User: An exposed tryptophan marks this site on a bacterial MaoC-like domain-containing protein. What does a 66-residue minibinder need to fit there?

Target: MHVLALETLDELKEYIGKEIGTSEWLTVTQERISQFAEATEDRQWIHVDRERARRESPYGATVAHGFLTLSLISHFMKEVVRIGSGRLLTINYGLNRVRFPSPVREGARIRGHFTLVNVLERGEAGEAVFSCSVECEGKEKPGCVAEWIVRYRK

Starting binder: GSSKLTPADLFDLIEEMFGDDGDDTEYYLLQLFESIRSSMSDEEWERAQSDEEYFREVLRRLKEQQ

Model: All structures and binding outcomes here are predicted by a model, not measured. The binder's second helix runs from that tryptophan, W45, past target P58 to the target's F100 to P103 loop. Each mutant is compared with the parent sequence, the best design so far. Mutated positions are always the binder's, and the residues they touch are the target's.

User: Binder Y27 contacts G66 and the F100 loop, while R37 touches W45 and pairs with E56. Would binding be better or worse after Y to V at position 27 and R to M at position 37?

Model: Far worse, the prediction says, with no reliable placement of the binder. Losing the ring, the salt bridge or both may be responsible.

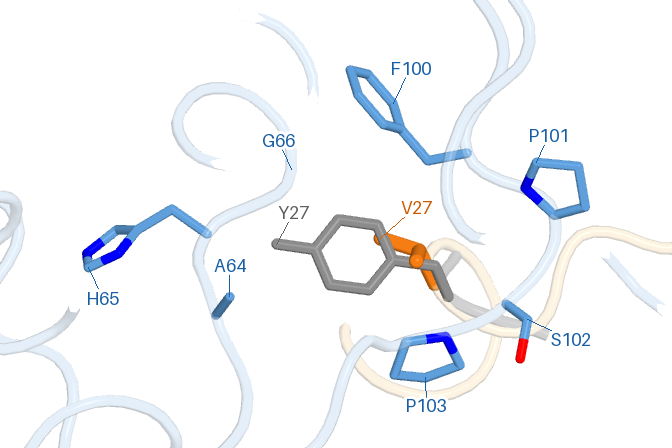
Y to V at position 27 near target G66 and F100, with the old side chain gray, the new orange and target residues blue. The close-ups each come from a single predicted structure, whose polar contacts are dashed; some don't hold up in repeat predictions, and the text doesn't count them.

User: Binder E26 hydrogen-bonds to Y59 and S102, and E34 rests on W45 and I46. What is expected from E to D at both positions?

Model: Likely impaired binding. D26 trades those bonds for a salt bridge to K141, D34 adds hydrogen bonds to Q44 and W45, and binder Y27 loses its backbone bond to P101. The shorter side chains may shift the helix.

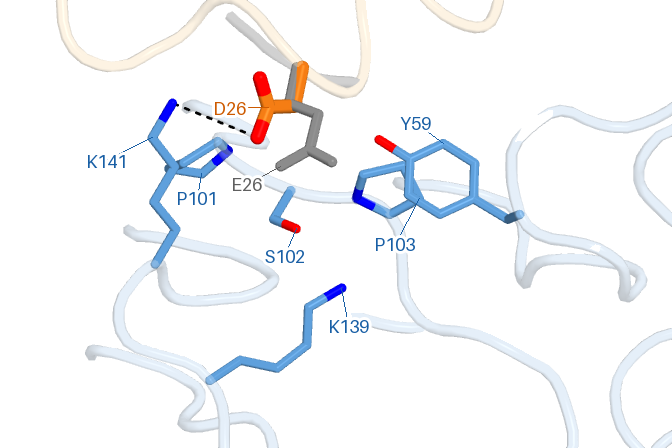
E to D at position 26, near target Y59 and K141.

User: Binder D23 has no stable partner, while L30 nestles among P58, Y59, V63 and P103. How would you characterise D to N at position 23 with L to N at position 30?

Model: Strongly unfavourable: predicted binding suffers, and no dependable complex emerges. A polar amide probably suits that hydrophobic patch poorly.

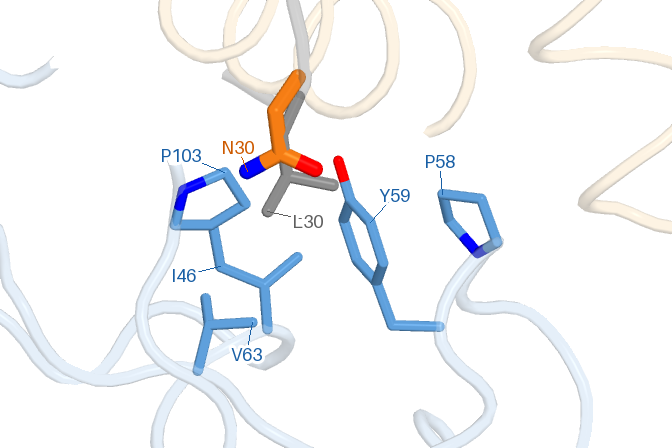
L to N at position 30, near target P58, Y59 and V63.

User: Beside that leucine, binder F33 touches W45, E56 and P58. Could L to F at position 30 and F to R at position 33 tighten the hold?

Model: No, the modelled hold is much looser, and the binder's placement is uncertain. Crowding at 30 or charge at 33 could explain it.

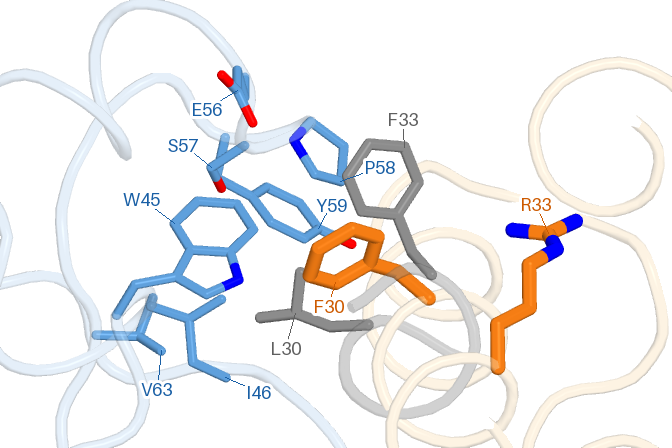
L to F at position 30 and F to R at position 33, near target W45 and P58.

User: Binder D24 grazes R99 to P101, and S39 makes no lasting contact. Do D to Q at position 24 and S to K at position 39 undermine the parent sequence?

Model: No, the mutant is predicted to keep pace, though it is not kept. Neither new residue engages the target, and binder T25's new backbone-directed bond to F100 brings no evident benefit.

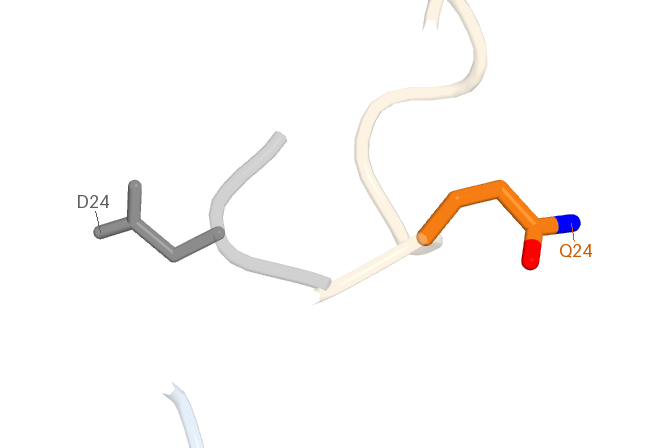
D to Q at position 24, with the old binder overlaid on the new pose.

User: Binder T25 brushes P101, and E34 lies against W45 and I46. Gain, loss or no change from T to E at position 25 and E to L at position 34?

Model: A predicted gain, and both mutations enter the parent sequence. L34 keeps the same partners, E25 just reaches K141, and binder E26 gains a salt bridge to K139. Leucine plausibly suits the nonpolar pair while extra acid suits the lysines, but their shares cannot be separated.

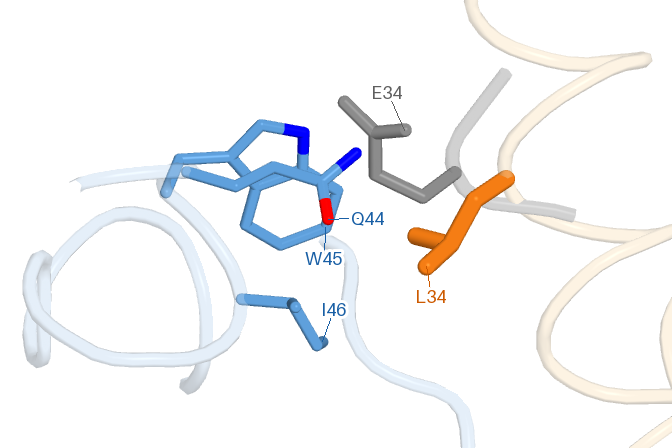
E to L at position 34, beside target W45 and I46.

User: Binder P7 touches E56, and L34 covers W45 and I46. Better or worse after P to K at position 7 and L to F at position 34?

Model: Much worse, as computed. Yet K7 bonds to the backbone of R54 and S57, and F34 additionally reaches S57. The contacts do not explain the drop.

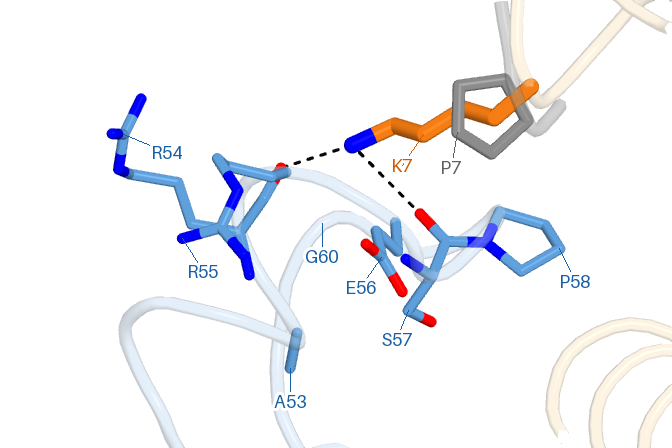
P to K at position 7, near target R54 to P58.

User: In this parent, binder D24 pairs with R99, and F33 rests on P58. What is expected from D to Y at position 24 and F to Y at position 33?

Model: Likely improved binding, and both are carried forward. Y24 has no stable partner, while Y33 keeps P58 and hydrogen-bonds to the E56 backbone. Binder E25 gains a salt bridge to K141, and E26 regains a backbone bond to P101. The added hydroxyl, a resettled loop or both may help.

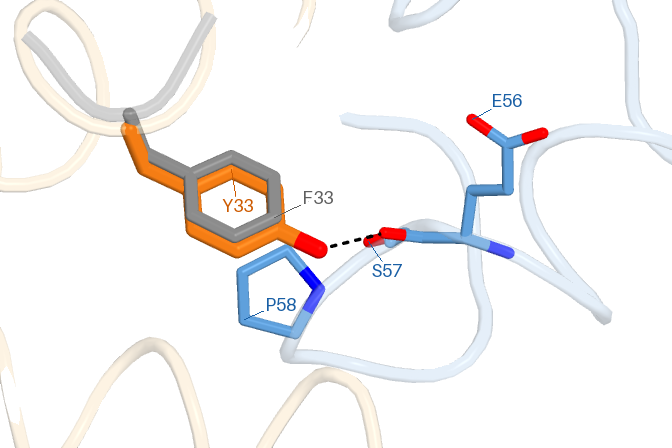
F to Y at position 33, beside target E56 and P58.

User: Binder E25 now contacts P101 and K141, and Y33 contacts E56 and P58. What is the effect of E to A at position 25 with Y to D at position 33?

Model: Very unfavourable in the prediction, which finds no trustworthy arrangement. Alanine cannot form the salt bridge, and aspartate may repel target E56.

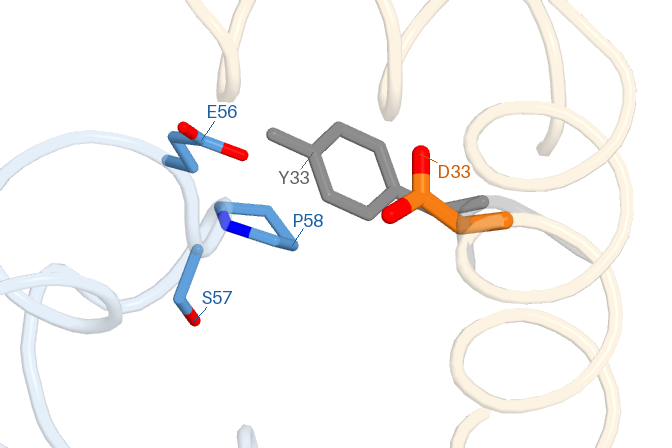
Y to D at position 33, near target E56 and P58.

User: Binder Q31 and Q49 lack steady contacts. Could Q to F at position 31 and Q to E at position 49 give a tighter hold?

Model: No, a looser one is predicted. F31 only skims Q44 and E49 stays unengaged, leaving the cause unclear.

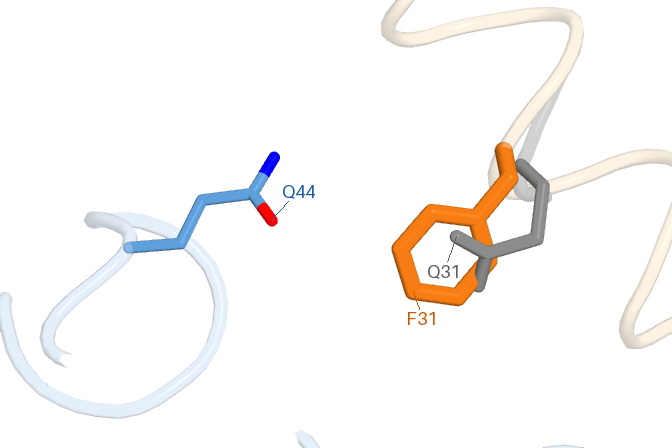
Q to F at position 31, near target Q44.

User: Binder D42 also lacks a partner. Does Q to F at position 31 with D to P at position 42 undermine the parent sequence?

Model: Yes, modelled binding weakens, although F31 now meets I46 and P42 stays clear. Both weakened mutants share F31, which casts suspicion on it without isolating it.

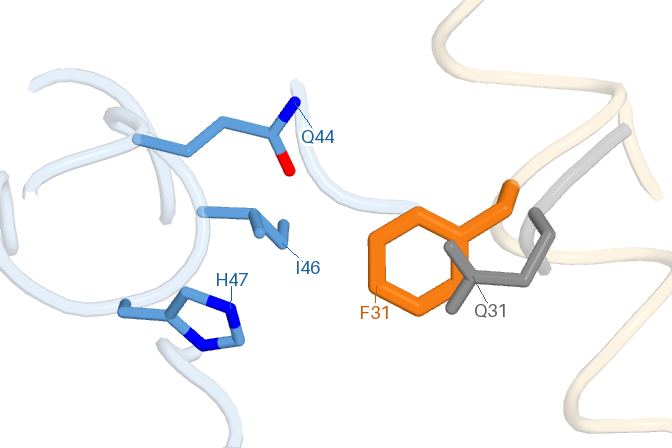
Q to F at position 31, near target Q44, I46 and H47.

User: Binder F11 leans on P58, and E25 pairs with K141. Gain, loss or no change from F to M at position 11 and E to V at position 25?

Model: A large predicted loss. M11 still touches P58, but V25 forfeits the salt bridge, and binder E26 loses its backbone bond to P101. That suggests trouble around position 25.

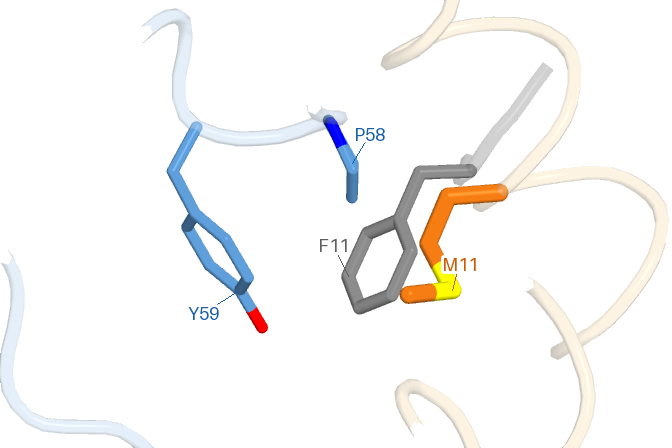
F to M at position 11, near target P58 and Y59.

User: With binder E25 on K141 and L34 on W45 and I46, is binding better or worse after E to D at position 25 and L to P at position 34?

Model: Far worse, by prediction. D25 touches F100 and P101 but misses K141, while P34 keeps its partners and adds Q44. Aspartate may be too short, and proline probably distorts the helix.

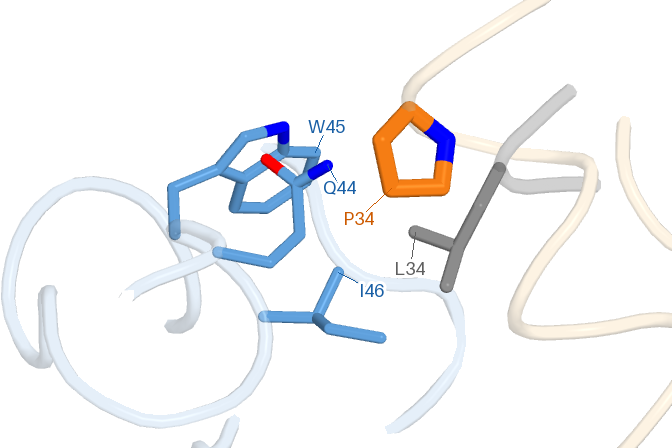
L to P at position 34, beside target Q44, W45 and I46.

User: Binder Y27 lies along the F100 loop, and Y33 bonds to E56. What is expected from Y to F at position 27 and Y to M at position 33?

Model: Likely impaired binding. F27 retains most loop contacts, whereas M33 keeps P58 but loses the hydrogen bond. That bond may matter, though both hydroxyls disappear together.

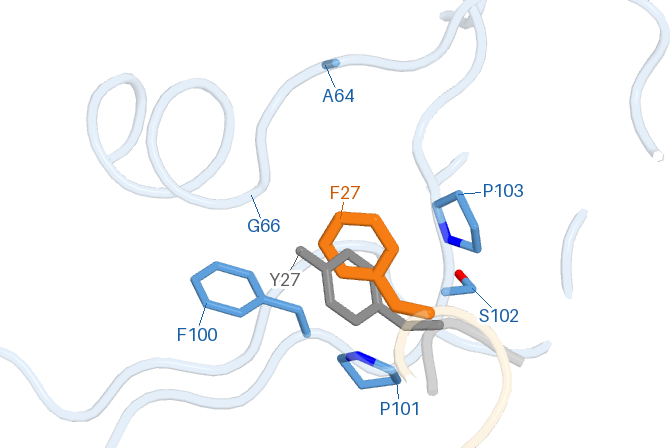
Y to F at position 27, near target G66 and F100 to P103.

User: Binder E26 contacts Y59, P101, P103 and K139, and L34 covers W45 and I46. How would you characterise E to Q at position 26 with L to F at position 34?

Model: Unfavourable: computed binding suffers badly. Q26 keeps its hydrogen bonds and F34 adds Q44, but the salt bridges to both target lysines vanish. Lost charge and excess bulk may each contribute.

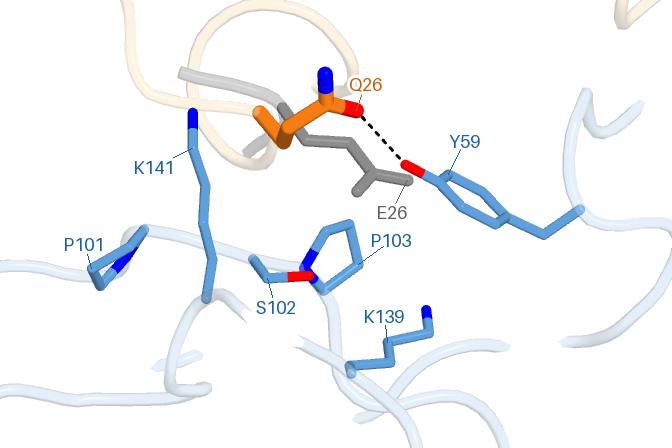
E to Q at position 26, near target Y59, K139 and K141.

User: Binder E25 pairs with K141, and R37 with E56 despite nearby target R52. Could E to K at position 25 and R to L at position 37 tighten the hold?

Model: No, a far looser hold is expected. K25 merely brushes P101, and L37 settles on W45. Both salt bridges are gone, and the new lysine may repel target K141.

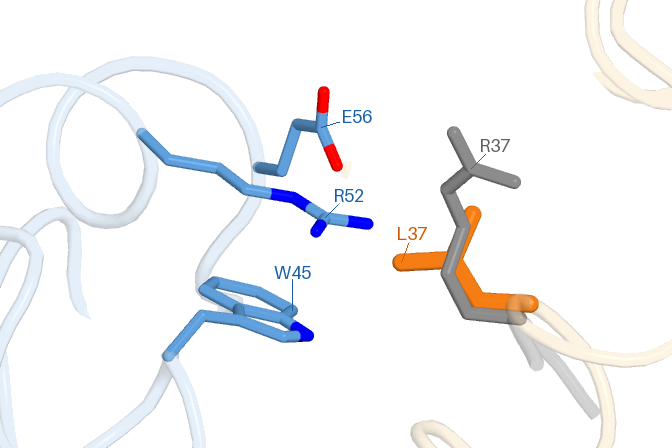
R to L at position 37, near target W45, R52 and E56.

User: Binder P7 touches E56, and E25 touches P101 and K141. Do P to I at position 7 and E to Y at position 25 undermine the parent sequence?

Model: Yes, severely, in the model. I7 preserves the E56 contact, but Y25 hardly reaches K141, and binder E26 loses its backbone bond. The missing glutamate is again a plausible cause.

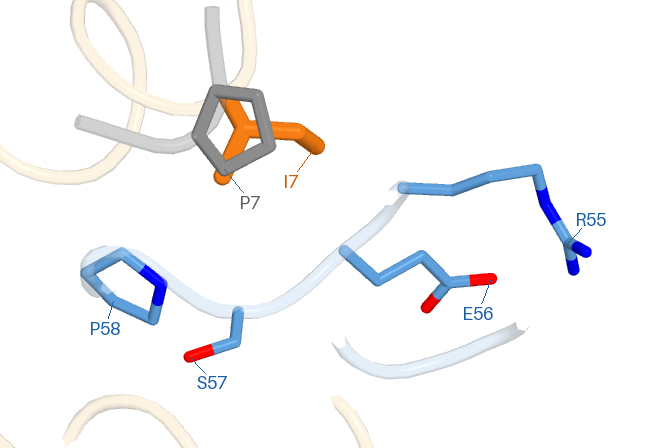
P to I at position 7, near target R55 and E56.

User: From those same contacts, gain, loss or no change with P to H at position 7 and E to I at position 25?

Model: A large computed loss. H7 adds a bond to the R55 backbone, which apparently cannot offset I25 losing touch with the target.

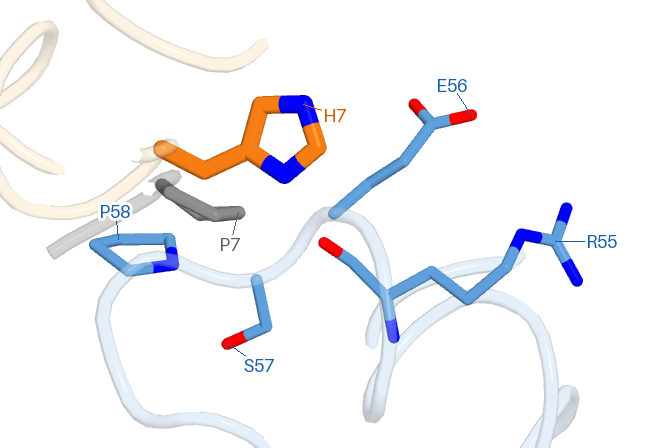
P to H at position 7, near target R55 and E56.

User: Binder E25 and E26 pair with K141 and K139. Better or worse after E to I at position 25 and E to Y at position 26?

Model: Much worse, as predicted. I25 disengages, and Y26 lies against Y59 and P101 to P103 without the former hydrogen bonds. Ring packing seems a poor substitute for those bonds and salt bridges.

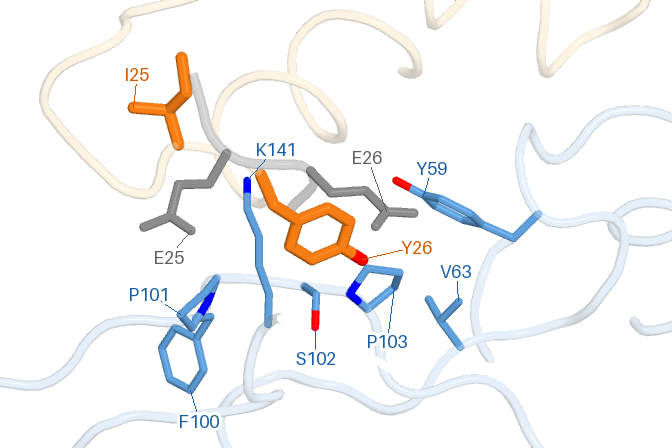
E to Y at position 26 and E to I at position 25, near target Y59, P101 and K141.

User: Which design comes out best, and what does this target want?

Model: The best predicted binder carries D to Y at position 24, T to E at 25, F to Y at 33 and E to L at 34: GSSKLTPADLFDLIEEMFGDDGDYEEYYLLQLYLSIRSSMSDEEWERAQSDEEYFREVLRRLKEQQ

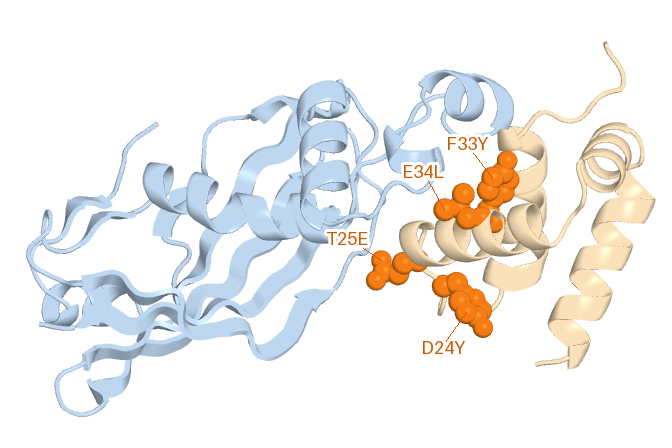
The final complex, with the target pale blue, the binder pale orange and side chains changed from the start as orange spheres.

Because the mutations come in pairs, individual preferences are inferences. The predictions favour glutamates at binder positions 25 and 26, facing target K141 and K139, and an aromatic ring at 27 along the F100 loop. They favour leucine at 30 against P58, Y59 and V63, leucine at 34 against W45 and I46, and tyrosine at 33 and arginine at 37 to engage E56.

They disfavour removing or shortening either glutamate, polar or bulky replacements at 30, charge at 33, and phenylalanine or proline at 34. Extra contacts from positions 7 and 31 bring no predicted benefit in these mutants.